The target is GldH, a gliding motility lipoprotein from Bacteroidota: MKKIFLFTMIALFFAGCAKKGNVYEEYYSFDNGLWERFQKLDFEIPVEKPGKLYDIIMVLEYDVNFPEDKIPFHIIMEMPNGEERIKEYHPRIRSHKGSIYGKIEDGKATQEVVLRTKHSFQEEGTAKINIECFYPKYTIKGIYSVGIVMRRSEKE
The binder is a nanobody, and the first reference is this starting design: QVQLVESGGGLVQAGGSLRLSCAASESISSFRAMGWFRQAPGPEREFVATIDLRDGWKYYRNSVKGRFTISRDNAKNTVYLQMNNMKPEDTAVYYCAASTTDPSSDEEKYAYWGQGTQVTVSS

A model of the two together, with the target as the first chain:
């Protein structure tokens, strides 16, 4: 005889608590800081509340001795309606005096790179971000992770 | 008064390429967005591509992604549409459009329009 147990869960919802936090956060990590360029960096962002404003941020973790002062990225965004948005982006990681811009811990630096501010989606669904690096090697040494964070924009 | 002049239209075989140009009568840096719409026989005008002239983001309708590339040359006050791997459904009159407001796929956001150039893709 199967007994069916009905489990009632009481969920407490916090209405009116509008503290900003990450609504999306995903990372690709590269073993030993070895990024094979043929590995696709694809991010699938569920859009549940169109019309709200979001900041979209690429998060980089790299070796403080990375050989270049800028890292060249090709960023493709596909909107929920299928429209594609594309930009080449060359974030500087090292100043002309040699100072690393990222926050340094244990020979690695973490840096936020703002891709969009106050971005509004026109419809719900899935937004997709593809990130490709145009570094001139098939194996990119000294990048440990690349992530996408999306958070609600702050009001002025 | 702003004038937009398209060129580069014509006849091409399926799989071929064309490059459209849109020359503006004033500096394109005075616009926020500049891009391309097209109108096939019968159907309404549809968005193809636009570029945000302030931040450099390029916007494409889904059906042209990977085949069409929008670009600009500020020194020539010109925006280009490189059309590769063309298909019969790309046959249309292509219009250049410009706006002082944010890029949009909505044609009503564009205040300035060219005369159009015919593009025909033979099967």
């Amino acid at each position: 005889m199967k007994k069916i147990f009905l489990f009632t869960m009481i969920a407490l919802f916090f209405a009116g608590c509008a503290k900003k936090g990450n609504v999306y956060e995903e990372y690709y990590s590269f073993d030993n800081g070895l990024w094979e360029r043929f590995q696709k960096l694809d991010f699938e962002i569920p859009v549940e509340k169109p019309g709200k404003l979001y900041d979209i941020i690429m998060v980089l973790e790299y070796d403080v001795n990375f050989p270049e002062d800028k890292i060249p990225f090709h960023i493709i965004m596909e909107m929920p309606n299928g429209e594609e948005r594309i930009k080449e982006y060359h974030p500087r990681i090292r100043s002309h005096k040699g100072s690393i811009y990222g926050k340094i811990e244990d020979g690695k630096a973490t840096q936020e790179v703002v891709l969009r501010t106050k971005h509004s989606f026109q419809e719900e669904g899935t937004a997709k971000i593809n990130i490709e690096c145009f570094y001139p090697k098939y194996t990119i040494k000294g990048i440990y992770s690349v992530g996408i964070v999306m958070r609600r924009s702050e009001k002025e | 008064q702003v004038q937009l002049v398209e060129s580069g239209g014509g006849l091409v075989q399926a799989g071929g390429s064309l490059r459209l140009s849109c020359a503006a009568s004033e500096s394109i840096s005075s616009f926020r967005a500049m891009g391309w719409f097209r109108q096939a026989p019968g159907p309404e005008r549809e968005f193809v591509a636009t570029i945000d002239l302030r931040d450099g983001w390029k916007y494409y309708r889904n059906s042209v992604k990977g085949r069409f590339t929008i670009s600009r040359d500020n020194a020539k006050n010109t925006v280009y549409l490189q059309m590769n791997n063309m298909k019969p459904e790309d046959t249309a009159v292509y219009y250049c459009a410009a706006s002082t407001t944010d890029p949009s796929s909505d044609e009503e956001k564009y205040a300035y329009w060219g005369q159009g150039t015919q593009v025909t893709v033979s099967s």

No laboratory binding data enter this text; every structure and every effect described is computed. Residues are numbered sequentially along each chain.

The site on the target is a pair of strands, Ile75 to Met77 and Glu83 to Lys87, together with Leu115, Arg116 and the loop from Thr117 to Gln122. Acidic Glu83 and Glu84 lie close to basic Arg85, Lys87 and Arg116, with greasy Ile75, Met77, Ile86 and Leu115 among them. In the starting model, the binder's CDR2 does most of the work. Its Trp57 covers the greasy patch and the side chains around it, its Asp55 forms a salt bridge with target Arg116, and the backbone of its Lys58 pairs with that of target Ile86. From CDR3, Ser105 hydrogen-bonds to target Glu83.

What happens when p.Tyr59Asn + p.Pro103Asp changes one residue in CDR2 and one in CDR3? The pair is expected to help greatly, and both mutations enter the reference. Tyr59 lies on target Arg85 and hydrogen-bonds to Arg116; Asn59 stays on Arg85 but hydrogen-bonds to Glu83 instead. Pro103 has no lasting contact, whereas Asp103 forms salt bridges with target Arg85 and Arg116. An acid between two arginines is a likely source of the gain, though the trial does not separate the two mutations.

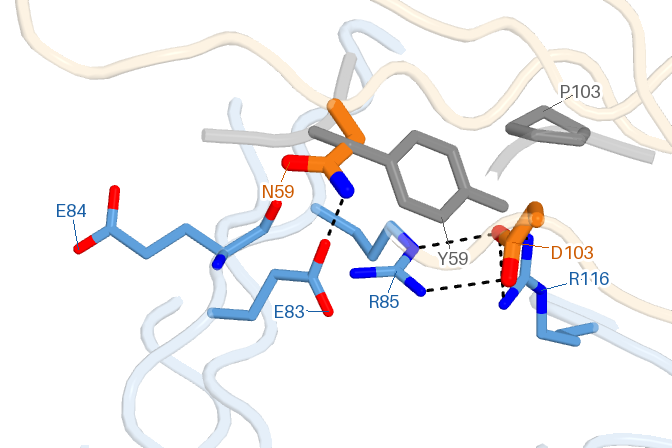
Close-up of p.Tyr59Asn + p.Pro103Asp, with the old side chains in gray, the new ones in orange and target residues Glu83, Glu84, Arg85 and Arg116 in blue. Dashes in these pictures mark polar contacts in a single prediction; the description keeps to bonds found in a majority of the models.

Next, p.Asp55Asn + p.Gly56Ser + p.Lys58Ser + p.Ser104Trp alters three CDR2 positions and one in CDR3: does the interface tolerate it? This set is expected to hurt badly, so the reference stands. Asp55 has been bridging target Arg116, and Lys58 pairing through its backbone with Ile86, while Gly56 and Ser104 make only slight contact. The model finds no dependable placement for the variant. Losing the negative charge of Asp55 probably contributes, but four mutations arrive together and none can be singled out.

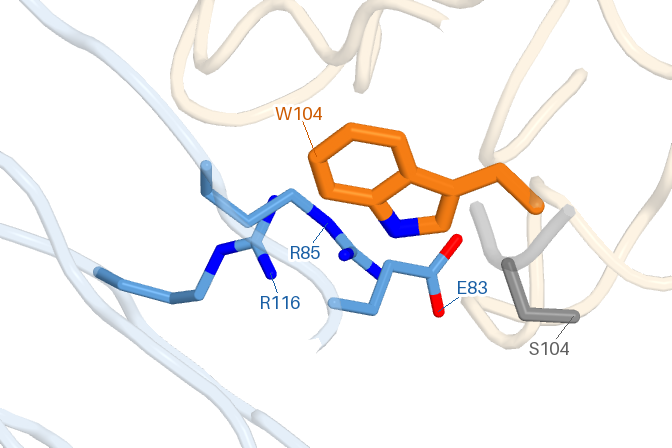
Close-up of p.Ser104Trp laid onto the earlier design's pose, with target residues Glu83, Arg85 and Arg116.

Can another aromatic residue replace the CDR2 tryptophan, as in p.Trp57Tyr? This single mutation is expected to hurt badly and is not kept. In the reference, Trp57 spreads over target Ile75, Met77, Arg85, Ile86, Lys87, Leu115 and Arg116, and its side chain hydrogen-bonds to the backbone of Leu115. With Tyr57 the predicted complex is no longer reliable. The smaller ring probably cannot cover so broad a surface.

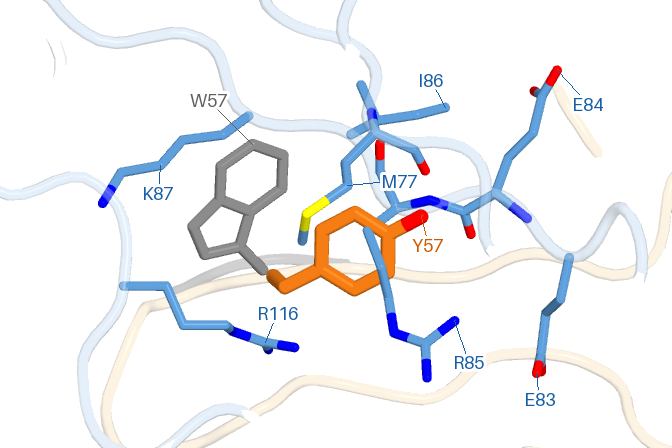
Close-up of p.Trp57Tyr laid onto the earlier design's pose, with target residues Met77, Glu83, Glu84, Arg85, Ile86, Lys87 and Arg116.

And if the replacement is greasy but not aromatic, in p.Trp57Ile + p.Asp102Leu, with a second change in CDR3? This too is expected to hurt badly, leaving the reference as it was. Trp57 has the broad contacts just described, and Asp102 hydrogen-bonds to target Gln122; the variant has no trustworthy pose. Isoleucine is much smaller than tryptophan, and leucine cannot form Asp102's hydrogen bond. Either loss could matter, and the trial does not weigh them.

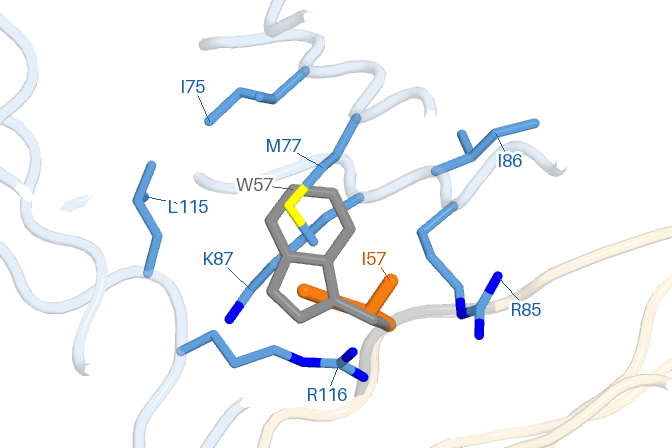
Close-up of p.Trp57Ile laid onto the earlier design's pose, with target residues Ile75, Met77, Arg85, Ile86, Lys87, Leu115 and Arg116.

What does p.Arg54Tyr do near the tip of CDR2? It is expected to help, and Tyr54 joins the reference. Arg54 sits near target Lys118, which carries the same charge; Tyr54 has no lasting contact of its own. Easing that repulsion is a plausible reason. Elsewhere, the binder's Ser104 gains a hydrogen bond to target Gln122.

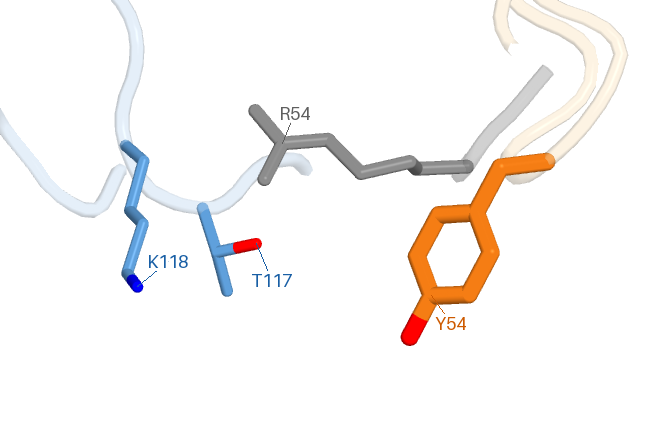
Close-up of p.Arg54Tyr, with target residues Thr117 and Lys118.

How much can p.Lys109Arg matter, a swap of one basic residue for another in CDR3? It is expected to hurt badly, and Lys109 stays. Neither side chain holds a steady contact with the target, yet the whole pose shifts. Phe47 comes off target Glu83, and Tyr60 loses both its backbone pairing with Glu84 and its packing on Ile86. Those losses fit the verdict, but the contacts do not show why so mild a mutation causes them.

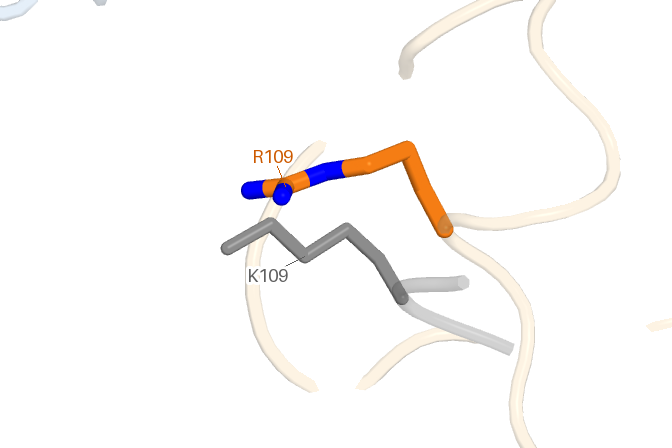
Close-up of p.Lys109Arg, with no target residue near enough to be drawn.

What if a CDR2 acid becomes a base, in p.Asp52Lys? The reversal is expected to hurt badly and is dropped. Asp52 forms a salt bridge with target Arg116, and no dependable pose survives its replacement. Lysine would put a positive charge where the target is already positive, so repulsion is the likely cause.

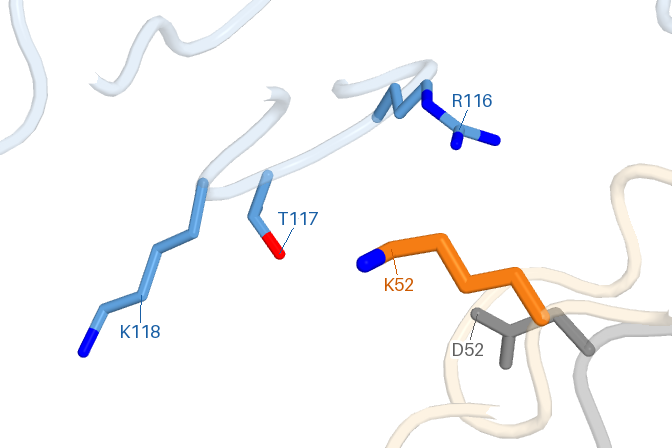
Close-up of p.Asp52Lys laid near target residues Arg116, Thr117 and Lys118.

Does p.Arg32Phe + p.Lys58Arg, one mutation in CDR1 and one in CDR2, shift the balance? It is expected to make almost no difference, so the reference is unchanged. Arg32 lies near target Arg116, a like charge, and Phe32 finds no steady contact. Arg58 keeps the pairing with Ile86 that Lys58 had, which is reasonable because the backbone makes that bond.

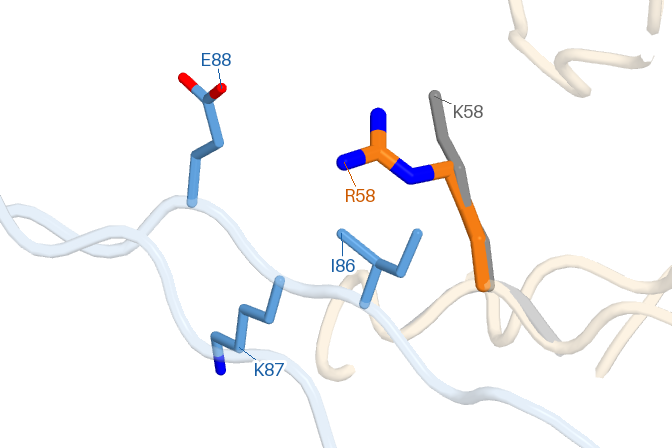
Close-up of p.Lys58Arg, with target residues Ile86, Lys87 and Glu88.

What comes of p.Arg32Ser + p.Asp55Asn + p.Ser104Ile + p.Ser105Arg, spread over all three CDRs? The combination is expected to hurt badly, and none of it is kept. Arg105 does gain a salt bridge with target Glu83. Against that, Asn55 keeps its backbone bond to Lys87 but loses the salt bridge with Arg116, Ile104 loses the hydrogen bond to Gln122, and the bridges from Asp52 to Arg116 and from Asp103 to Arg85 disappear. One new charge pair probably does not repay several lost ones, though no single mutation can be blamed.

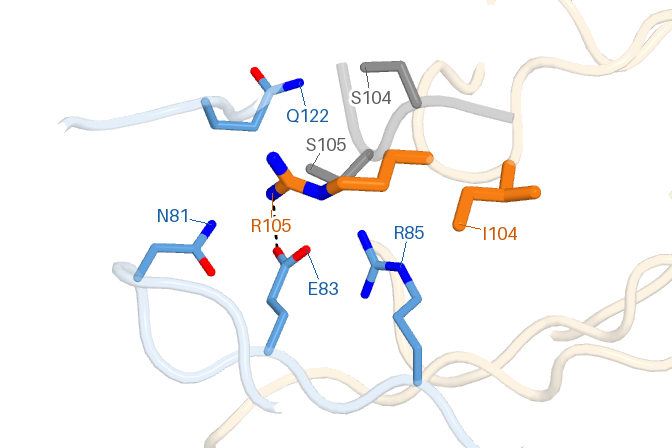
Close-up of p.Ser105Arg + p.Ser104Ile, with target residues Asn81, Glu83, Arg85 and Gln122.

Would phenylalanine serve at the central CDR2 position, in p.Trp57Phe? It is expected to hurt badly, and Trp57 remains. Phe57 still touches all seven target residues that Trp57 does, but it has no polar group to hydrogen-bond to the backbone of Leu115. Phe47 and Tyr60 also lose their contacts with Glu83, Glu84 and Ile86. The lost bond and the smaller ring together are a likely explanation.

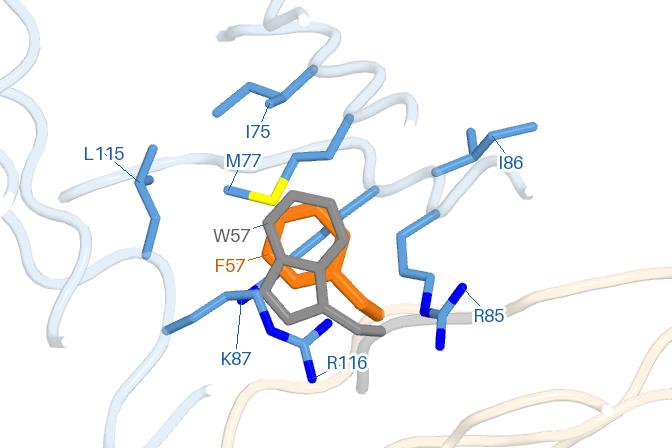
Close-up of p.Trp57Phe, with target residues Ile75, Met77, Arg85, Ile86, Lys87, Leu115 and Arg116.

Is a shorter polar side chain enough in p.Asn59Ser? This mutation is expected to hurt badly, and Asn59 is retained. Asn59 hydrogen-bonds to target Glu83 and rests on Arg85; Ser59 keeps only the second contact. Serine is probably too short to make up for the missing bond.

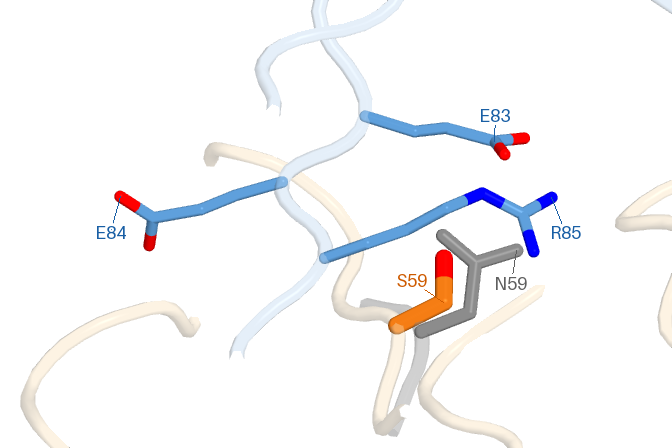
Close-up of p.Asn59Ser, with target residues Glu83, Glu84 and Arg85.

How does p.Tyr54Arg + p.Asp55Gln + p.Ser104Gly + p.Lys109Arg fare, with two mutations in CDR2 and two in CDR3? Together they are expected to help, and all four enter the reference. Gln55 gives up the salt bridge with Arg116 but keeps the backbone bond to Lys87, packs on Leu115, Arg116 and Thr117, and hydrogen-bonds to Thr117. Arg109 now reaches Gln122, Arg54 and Gly104 make only light contact, and Arg32 bonds to the backbones of Thr117 and Lys118. These polar contacts along the loop may outweigh the lost charge pair. The share of each mutation is unknown, and p.Lys109Arg alone was predicted to be harmful in the earlier background.

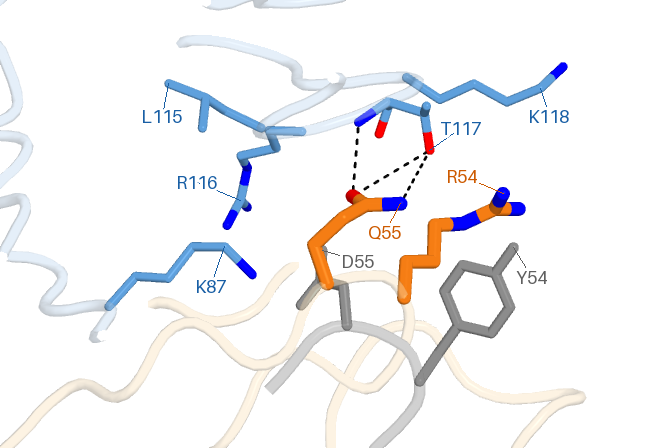
Close-up of p.Asp55Gln + p.Tyr54Arg, with target residues Lys87, Leu115, Arg116, Thr117 and Lys118.

What follows from p.Arg32Trp + p.Lys58Trp + p.Asn59Asp + p.Gly104Tyr, which brings in three large aromatic residues and an acid? The set is expected to hurt badly, and the reference holds. Arg32's bonds to the loop, Lys58's pairing with Ile86 and Asn59's bond to Glu83 all lack a dependable counterpart in the variant. Asp59 would set one negative charge beside another at Glu83, a likely part of the trouble, but the four effects cannot be separated.

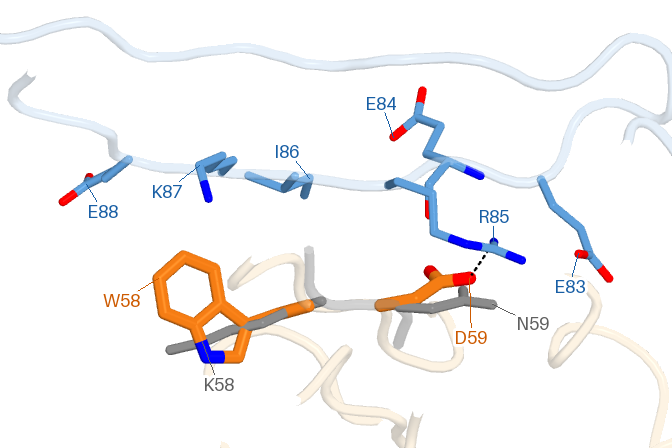
Close-up of p.Lys58Trp + p.Asn59Asp, with target residues Glu83, Glu84, Arg85, Ile86, Lys87 and Glu88.

Can CDR3 do without two of its charges, in p.Asp103Leu + p.Arg109Tyr? The double mutation is expected to hurt badly and goes no further. Asp103 bridges target Arg85 and Arg116, while Leu103 only grazes them; Arg109 bonds to Gln122, while Tyr109 has no steady contact. Leucine cannot answer the two arginines' charge, which probably accounts for some of the loss.

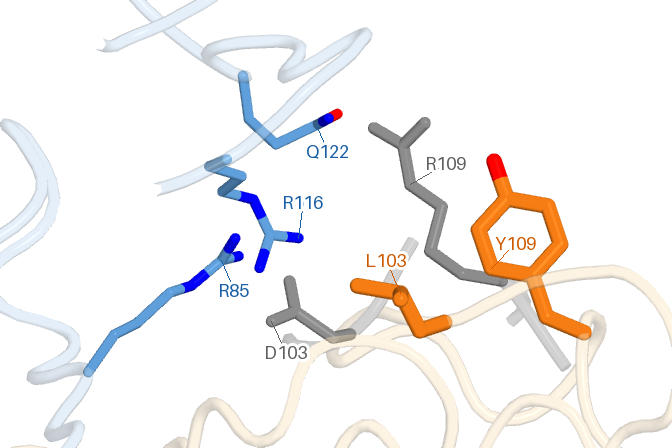
Close-up of p.Asp103Leu + p.Arg109Tyr, with target residues Arg85, Arg116 and Gln122.

Finally, does a smaller polar residue suffice in CDR1, in p.Arg32Asn? It is expected to hurt, though less severely than many of the mutations above, and Arg32 stays. Arg32 sits near the like charge of Arg116 but bonds to the backbones of Thr117 and Lys118; Asn32 makes no steady contact, and Gln55 no longer packs on Thr117. The shorter side chain probably cannot reach the loop.

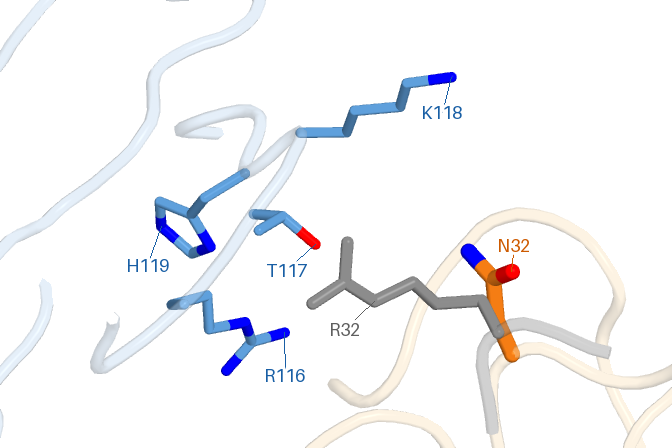
Close-up of p.Arg32Asn, with target residues Arg116, Thr117, Lys118 and His119.

The best design overall is therefore the one carrying p.Tyr59Asn + p.Pro103Asp + p.Asp55Gln + p.Ser104Gly + p.Lys109Arg relative to the start, with Arg54 restored, and it is predicted to be far better than the starting design: QVQLVESGGGLVQAGGSLRLSCAASESISSFRAMGWFRQAPGPEREFVATIDLRQGWKNYRNSVKGRFTISRDNAKNTVYLQMNNMKPEDTAVYYCAASTTDDGSDEERYAYWGQGTQVTVSS

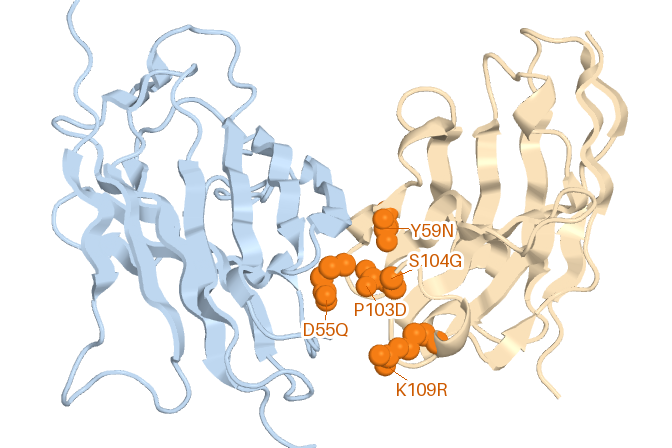
The whole final complex, with the target in pale blue, the binder in pale orange and the side chains that differ from the start as orange spheres.

What, then, does this target want from a binder? The predictions most clearly favor tryptophan at position 57, over the greasy patch: tyrosine and phenylalanine each fail alone, and isoleucine fails alongside another mutation. Position 59 favors asparagine, which can bond to Glu83; serine falls short, and aspartate appears only in a failed combination. Position 103 seems to want an acid facing Arg85 and Arg116, though it was never tested alone. At position 52, a positive charge is to be avoided. Position 58 contributes through its backbone, and arginine there appears harmless.

Other preferences depend on their surroundings. Arginine at 32 matters once it bonds to the Thr117 and Lys118 backbones; before that, its replacement by phenylalanine, made together with p.Lys58Arg, changed little. Glutamine at 55 and arginine at 109 look favorable together in the final design, but neither is proven separately. In general, the predictions favor acids near the target's arginines, polar side chains long enough to reach Glu83 and the loop, and a broad aromatic ring at the center. They warn against adding positive charge beside Arg116 and against shrinking that central ring.